Scientist: A loop proline, next to a cysteine, marks the site on our target, a UPF0033 domain-containing protein from Gammaproteobacteria.

The target sequence is: MIYEYDASSEKCPVPLVQLRLLLKKMSNADFCLLRISDQGSIKDIPKLLTKQGYHYKESWLEKNTLELFISKAPQPLSSNR

The starting minibinder, 67 residues long, is: SRRMRIMRRLMRVMRKYARKRAQLIRLENGEEVEEDEDDDGGDPNEATIDTLFNRLLRLTDALANAD

This is the structural model for those sequences.
Amino acid sequence: MIYEYDASSEKCPVPLVQLRLLLKKMSNADFCLLRISDQGSIKDIPKLLTKQGYHYKESWLEKNTLELFISKAPQPLSSNR
Amino acid sequence: SRRMRIMRRLMRVMRKYARKRAQLIRLENGEEVEEDEDDDGGDPNEATIDTLFNRLLRLTDALANAD
């Protein structure tokens, strides 16, 4: 499942809080596509994801909009199958 | 209600967080900083951001548990 959250018109830390709620819903098979434009959110959300062990890929869209493709499963279990 | 009380506390901490983040952005984007006051690693706003961040997480979790 891919959860989509467009927070490009919201100010920090609103995207941070909403993202945390989304992350709590996610399983290891789920992804989140997040859009942010606030400079504070652009700085603190990647740091948050890294500190909490999530993986993410950054893509810049139009000016001022950063898209993050977030996954909860940093590692497929190599012993799994 | 309990959920509304948690929400009010969460919003208060969110405002503090926004102010500290804005200060950090100004420091990084163009303003020279007079940060030679503390031995906090020279960036007390970043340490404050981490504290406020932890509060945001706890309140967010409490909101989810409050129904």

How do they meet?

Colleague: All structures and binding effects here come from computation, not measurement. On the binder's first helix, Met14 and Tyr17 cover that proline, target Pro13, while Tyr17 and Arg21 both engage target Asp44. On its second helix, Phe53 lies against target Leu16 and Leu48, and Asp61 pairs with target Arg20 and Lys24. Each variant is built on and compared with the incumbent, the best design so far.

Scientist: Does predicted binding rise after Thr60→Tyr?

Colleague: No, it falls sharply. Thr60, on the second helix, rests against target Arg20 and Leu21. With tyrosine there is no reliable model of the complex, which suggests that this spot lacks room for an aromatic ring.

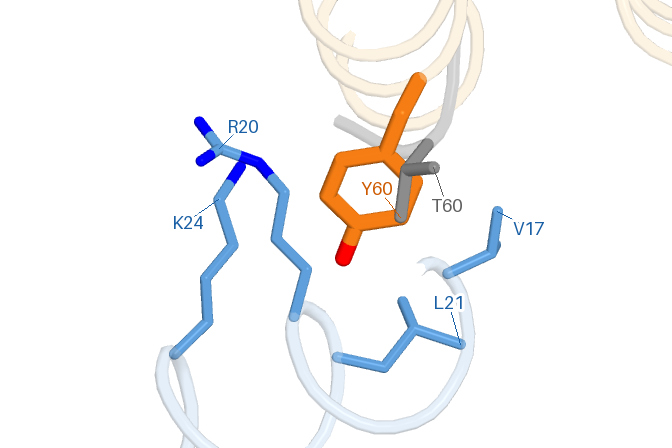
Thr60→Tyr near target Val17, Arg20, Leu21 and Lys24, with the old side chain gray, the new one orange and target residues blue. Each close-up shows one of several predicted models, with close polar atoms joined by dashes; the description keeps to bonds found in a majority of the models.

Scientist: Would Arg21→Pro + Asn29→Asp help or hurt the modelled interaction?

Colleague: Hurt, badly. Arg21 lies against target Cys12 and Gly40 and forms a salt bridge with Asp44, whereas binder Asn29 has no stable contact. The variant cannot be placed with confidence. Proline removes the charge and may distort the first helix, though the two mutations are not separated.

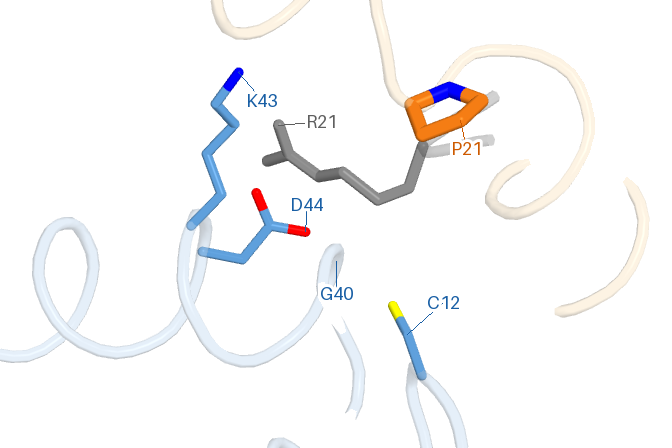
Arg21→Pro beside target Cys12, Gly40, Lys43 and Asp44.

Scientist: Is Leu57→Arg + Asp61→Ser predicted to make a weaker or stronger partner?

Colleague: Much weaker, it appears, with no dependable binding position. On the second helix, Leu57 only grazes target Gln52, but Asp61 pairs with target Arg20 and Lys24. Removing an acid while adding a positive charge probably suits that basic patch poorly.

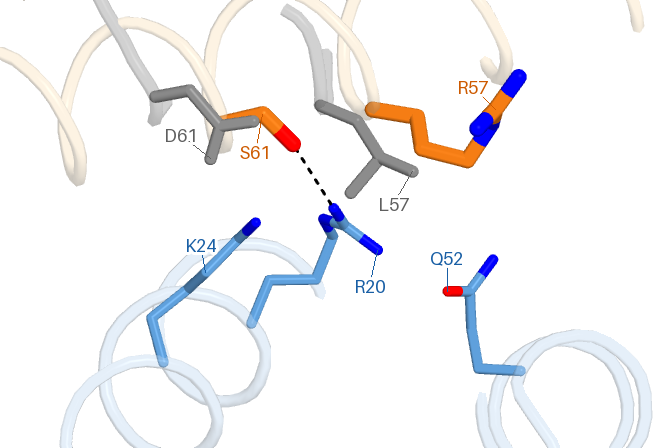
Leu57→Arg + Asp61→Ser with target Arg20, Lys24 and Gln52.

Scientist: What is the expected affinity change for Asp50→Ser?

Colleague: None to speak of. Neither side chain holds a steady contact from this second-helix position, so the charge seems dispensable in this design. The starting sequence remains the incumbent.

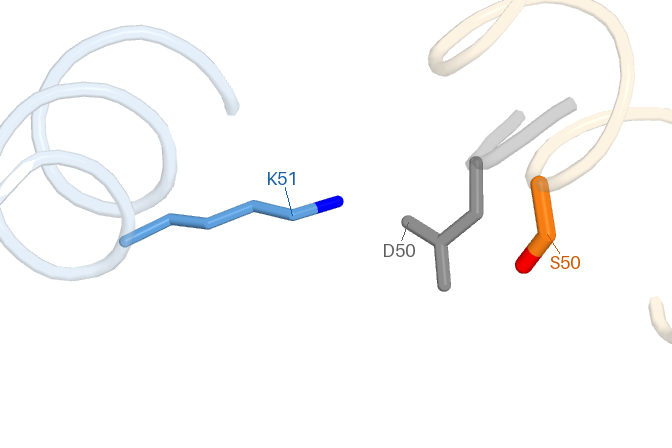
Asp50→Ser near target Lys51.

Scientist: Describe the change in predicted affinity from Asp39→Glu + Phe53→Met.

Colleague: It rises, and both mutations carry forward. Binder position 39 is in a loop, without lasting target contact either way. Phe53 touches target Leu16 and Leu48, while methionine touches Leu16 and Asp44. A flexible hydrophobic chain may settle more easily than a rigid ring, but the gain belongs to the pair.

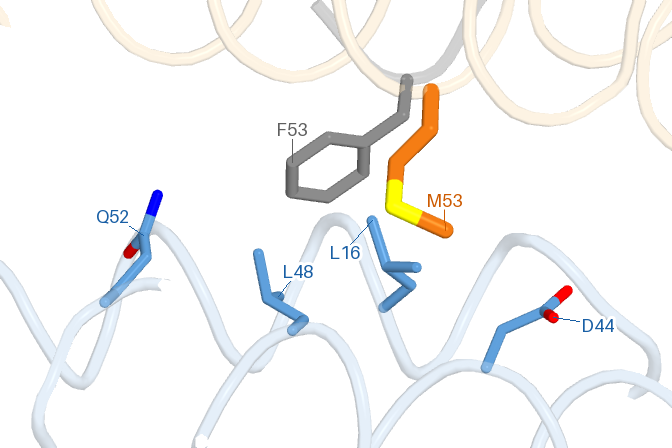
Phe53→Met among target Leu16, Asp44, Leu48 and Gln52.

Scientist: Does computed binding rise after Leu10→Phe + Tyr17→Glu?

Colleague: No, it drops steeply, and no trustworthy complex emerges. On the first helix, Leu10 brushes target Val17, while Tyr17 covers target Cys12 and Pro13 and hydrogen-bonds to Asp44. Glutamate would remove the ring and bring acid toward acid, a plausible penalty, although the bulkier phenylalanine may contribute.

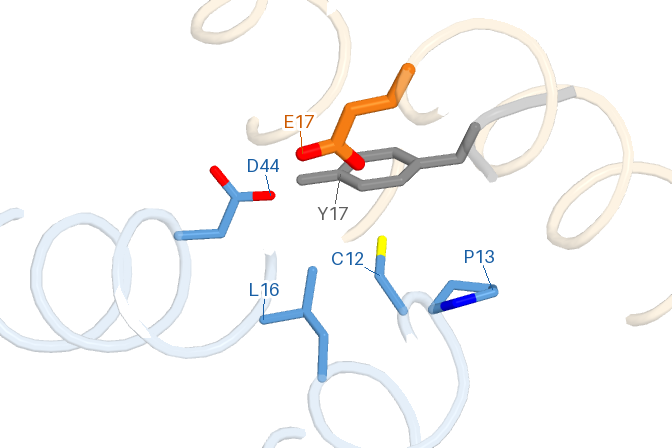
Tyr17→Glu with target Cys12, Pro13, Leu16 and Asp44.

Scientist: Would Asp43→Pro help or hurt the predicted interaction?

Colleague: Help, and it joins the incumbent. This binder loop position has no steady target contact before or after. Elsewhere, binder Glu46 gains a salt bridge with target Lys47, while also nearing the like-charged target Asp44. Proline restricts the backbone, so it may act indirectly by positioning the start of the second helix.

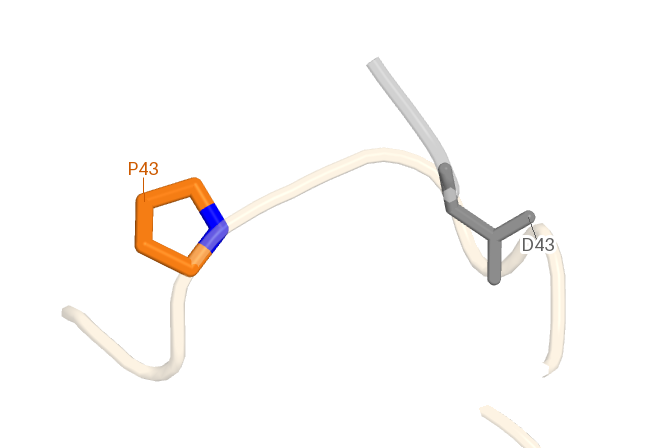
Asp43→Pro, with the old binder laid onto the new pose and no target residue close enough to draw.

Scientist: Is Leu10→Met + Asp67→Gln modelled as a weaker or stronger partner?

Colleague: Stronger, it appears, so both mutations stay. Leu10 only skims target Val17, whereas methionine packs against it, perhaps through its longer reach. The binder's last residue stays without stable contact. Meanwhile Tyr17 gains packing with target Leu16 and Asp44, binder Asn54 hydrogen-bonds to target Lys51, and binder Met53 leaves target Leu16. Neither mutation can take sole credit.

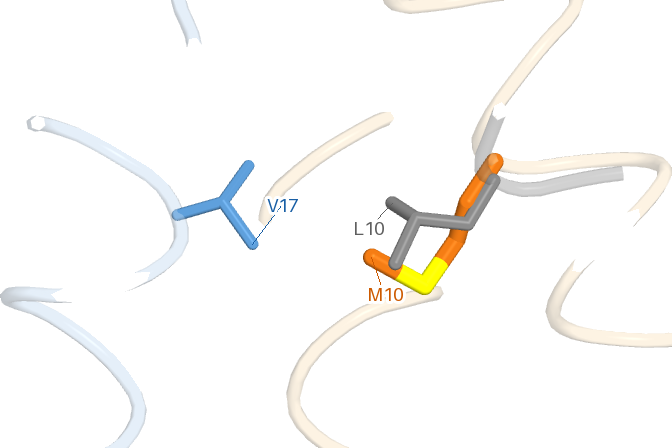
Leu10→Met beside target Val17.

Scientist: What affinity change is expected for Met14→Tyr + Ile49→Tyr?

Colleague: A large decrease. Met14 spans target Pro13, Val14 and Val17, while tyrosine reaches Cys12 and Pro13, abandoning the valines. On the second helix, Ile49 scarcely meets target Asp44; its replacement hydrogen-bonds there and leans on target Lys47. Despite some added packing elsewhere, binder Tyr17 loses target Pro13 and binder Ile25 loses target Gln39. The new rings may shift the first helix out of place.

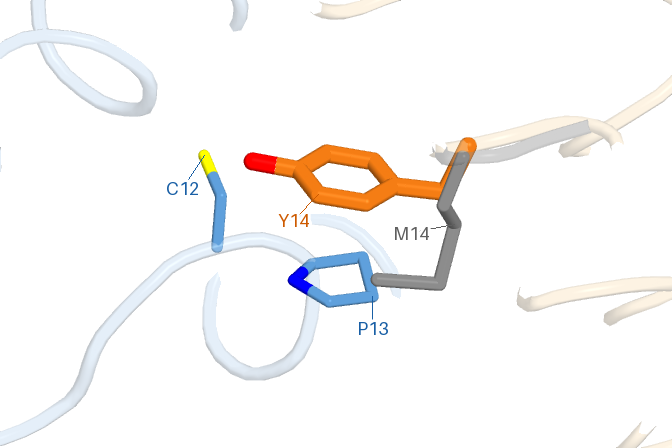
Met14→Tyr near target Cys12 and Pro13, with the old binder laid onto the new pose.

Scientist: How does predicted affinity respond to Met14→Asp + Ala18→Leu?

Colleague: It falls a long way, leaving the binder's placement uncertain. Aspartate would put a short, charged group on the nonpolar patch that Met14 covers, where shedding water is costly. Ala18, a turn along, lightly touches target Cys12 and Pro13, and leucine might crowd them. Either could explain the loss.

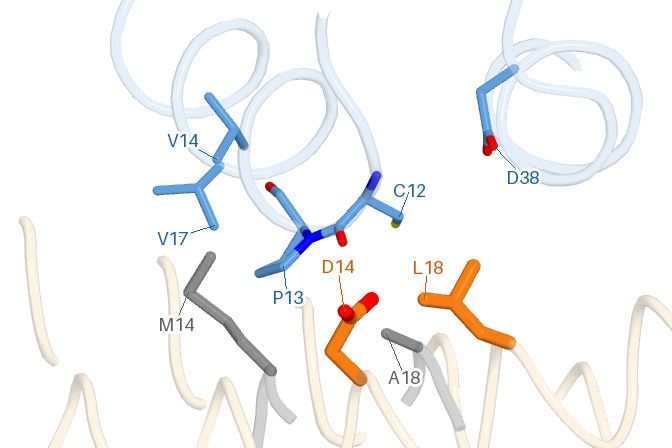
Met14→Asp + Ala18→Leu with target Cys12, Pro13, Val14 and Val17.

Scientist: Does modelled binding rise after Leu56→Phe + Asp61→Leu?

Colleague: No, it falls. On the second helix, Leu56 sits against target Pro13 and Val17, while phenylalanine meets Leu16, Val17 and Arg20. Leucine at binder position 61 merely brushes target Arg20 and Lys24, giving up the salt bridges. Packing grows at binder Ala18 and Met53 but shrinks at Met14, Thr60 and Ala64. Extra hydrophobic surface apparently fails to cover these losses.

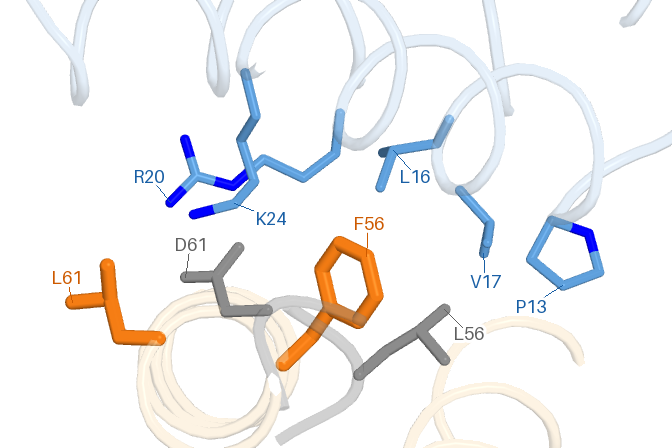
Leu56→Phe + Asp61→Leu with target Pro13, Leu16, Val17, Arg20 and Lys24.

Scientist: Would Ala18→Trp + Leu56→Val help or hurt the computed interaction?

Colleague: Hurt. Tryptophan makes fuller contact with target Cys12 than alanine does, but the shorter valine loses target Pro13 and hardly reaches Val17. Target Lys51 swaps its hydrogen bond with binder Asn54 for a salt bridge with Asp50, and packing against target Lys24 recedes. Leucine may be the better fit at 56, though neither replacement comes alone.

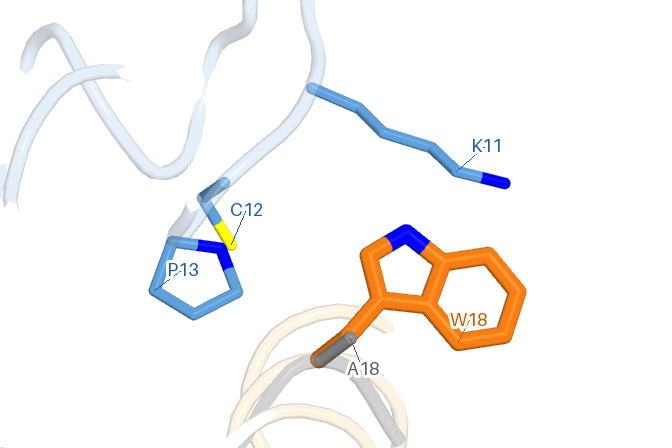
Ala18→Trp beside target Lys11, Cys12 and Pro13.

Scientist: Is Tyr17→Trp + Arg21→Met predicted to give a weaker or stronger partner?

Colleague: Far weaker, it appears, with no convincing bound arrangement. Tyr17 hydrogen-bonds to target Asp44, and Arg21 forms a salt bridge with it. Methionine would relieve the arginine's closeness to target Lys43 and Lys47, but losing both the hydroxyl and the positive charge around that acid probably costs more.

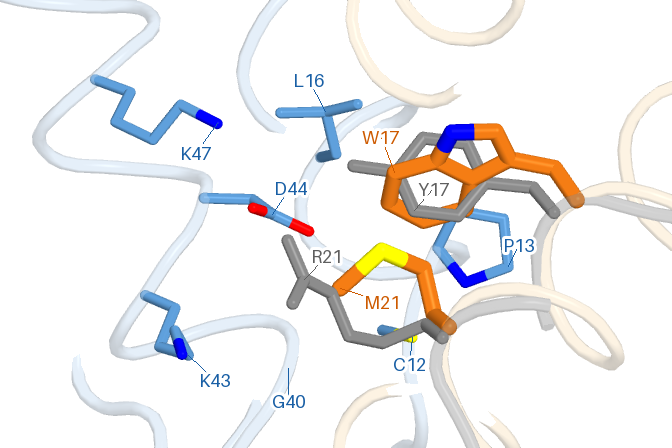
Tyr17→Trp + Arg21→Met laid onto the earlier design's pose, near target Cys12, Pro13, Lys43, Asp44 and Lys47.

Scientist: What is the expected affinity change for Met4→Arg?

Colleague: Essentially none, so the incumbent stands. Neither residue, early in the first helix, keeps hold of the target. Binder Asn54 loses its hydrogen bond to target Lys51, which suggests that this bond adds little.

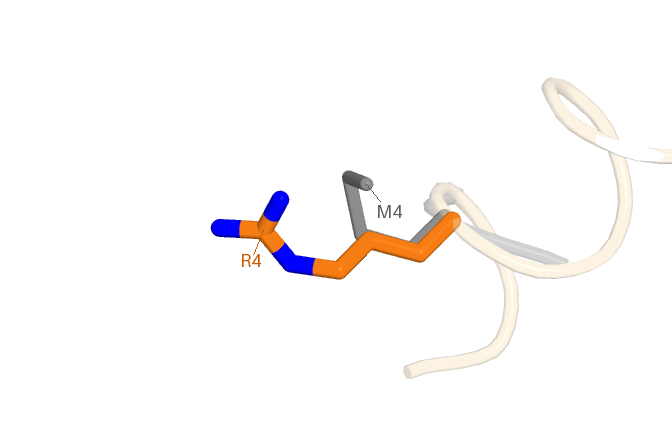
Met4→Arg, with no target residue near enough to show.

Scientist: Describe what Ala18→Gly + Gly41→Asp does to predicted affinity.

Colleague: It holds steady, and neither mutation is kept. Glycine, like alanine, just grazes target Cys12 and Pro13, and binder loop position 41 has no stable contact either way. The Ala18 methyl group seems to contribute little, unless the mutations offset each other.

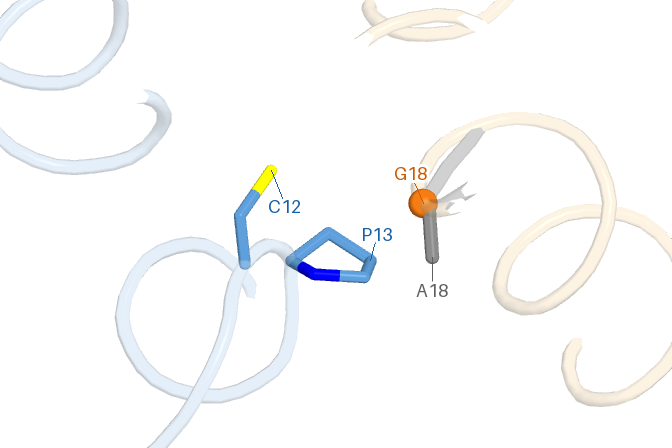
Ala18→Gly beside target Cys12 and Pro13.

Scientist: Does predicted binding rise after Ala62→Glu?

Colleague: No, it stays flat, and alanine remains. This second-helix position makes no lasting target contact with either residue, which may be why it tolerates a charge. Binder Tyr17 loses its packing against target Asp44 without evident cost.

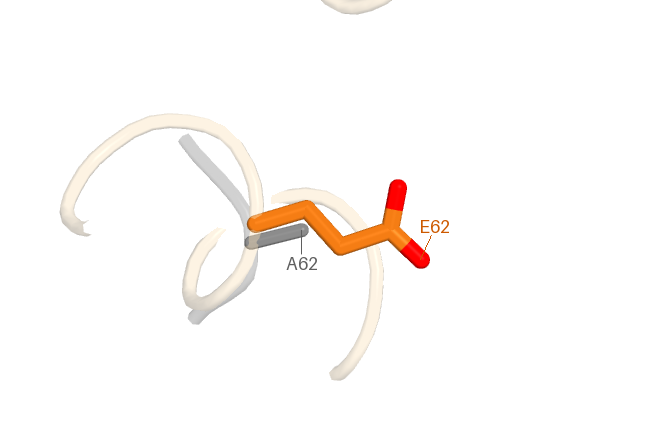
Ala62→Glu, with no target residue within drawing range.

Scientist: Would Ser1→Arg help or hurt the modelled interaction?

Colleague: Hurt, severely. Neither serine nor arginine at the binder's first position touches the target consistently, so the contacts do not explain this result.

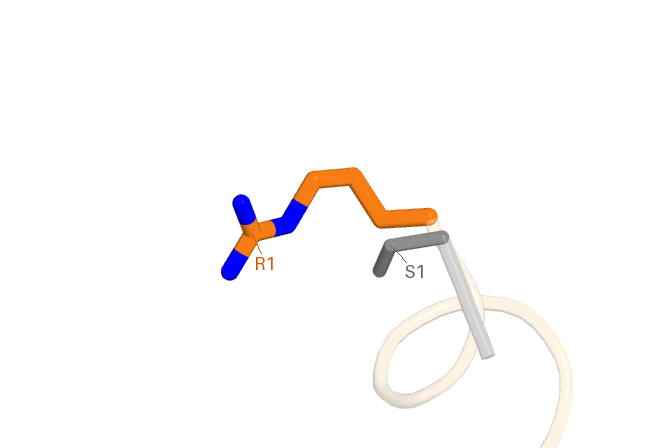
Ser1→Arg, with no target residue close enough to appear.

Scientist: Is Arg21→His + Thr60→Lys expected to be a weaker or stronger partner?

Colleague: Much weaker, it appears, and it has no reliable placement. Histidine is shorter than arginine and mostly neutral, so it probably cannot sustain the salt bridge to target Asp44. Lysine would add length and positive charge where Thr60 meets target Arg20 and Leu21. Their shares of the loss are unresolved.

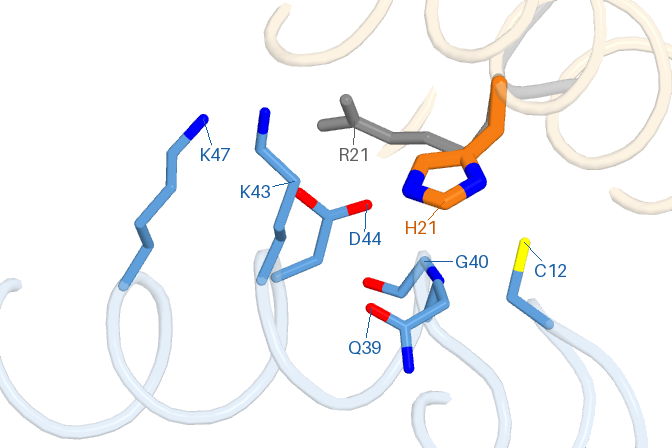
Arg21→His laid onto the earlier design's pose, near target Cys12, Gly40, Lys43 and Asp44.

Scientist: Which design comes out best overall?

Colleague: The one carrying Leu10→Met + Asp39→Glu + Asp43→Pro + Phe53→Met + Asp67→Gln. It is predicted to bind far better than the start, with a confidently modelled interface.

Its sequence is: SRRMRIMRRMMRVMRKYARKRAQLIRLENGEEVEEDEDEDGGPPNEATIDTLMNRLLRLTDALANAQ

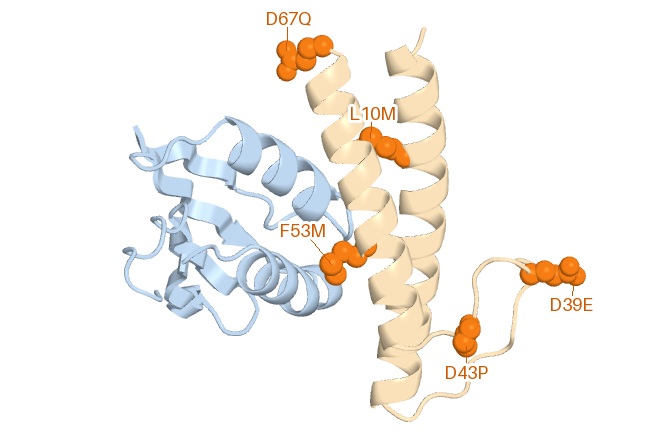
The final complex, with the target pale blue, the binder pale orange and side chains that differ from the start as orange spheres.

Scientist: So what does this target want from a binder?

Colleague: The predictions favor nonaromatic hydrophobic side chains over target Pro13, Val14 and Val17, supplied by binder Met10, Met14 and Leu56. Around target Asp44, they favor a hydrogen-bonding ring and a long positive side chain, binder Tyr17 and Arg21, with flexible Met53 alongside. The target's basic residues take acids: binder Glu28, Glu46 and Asp50 face target Lys43 and Lys47, and binder Asp61 faces target Arg20 and Lys24.

The clearest single-mutation evidence supports compact Thr60, Pro43 in the binder's loop and, for unexplained reasons, serine over arginine at position 1. Most other preferences rest on paired mutations or contacts alone. With that caution, the predictions favor avoiding large rings at binder positions 14, 56 and 60, charge on the nonpolar patch, new positive groups near target Arg20, and the loss of polar partners for target Asp44.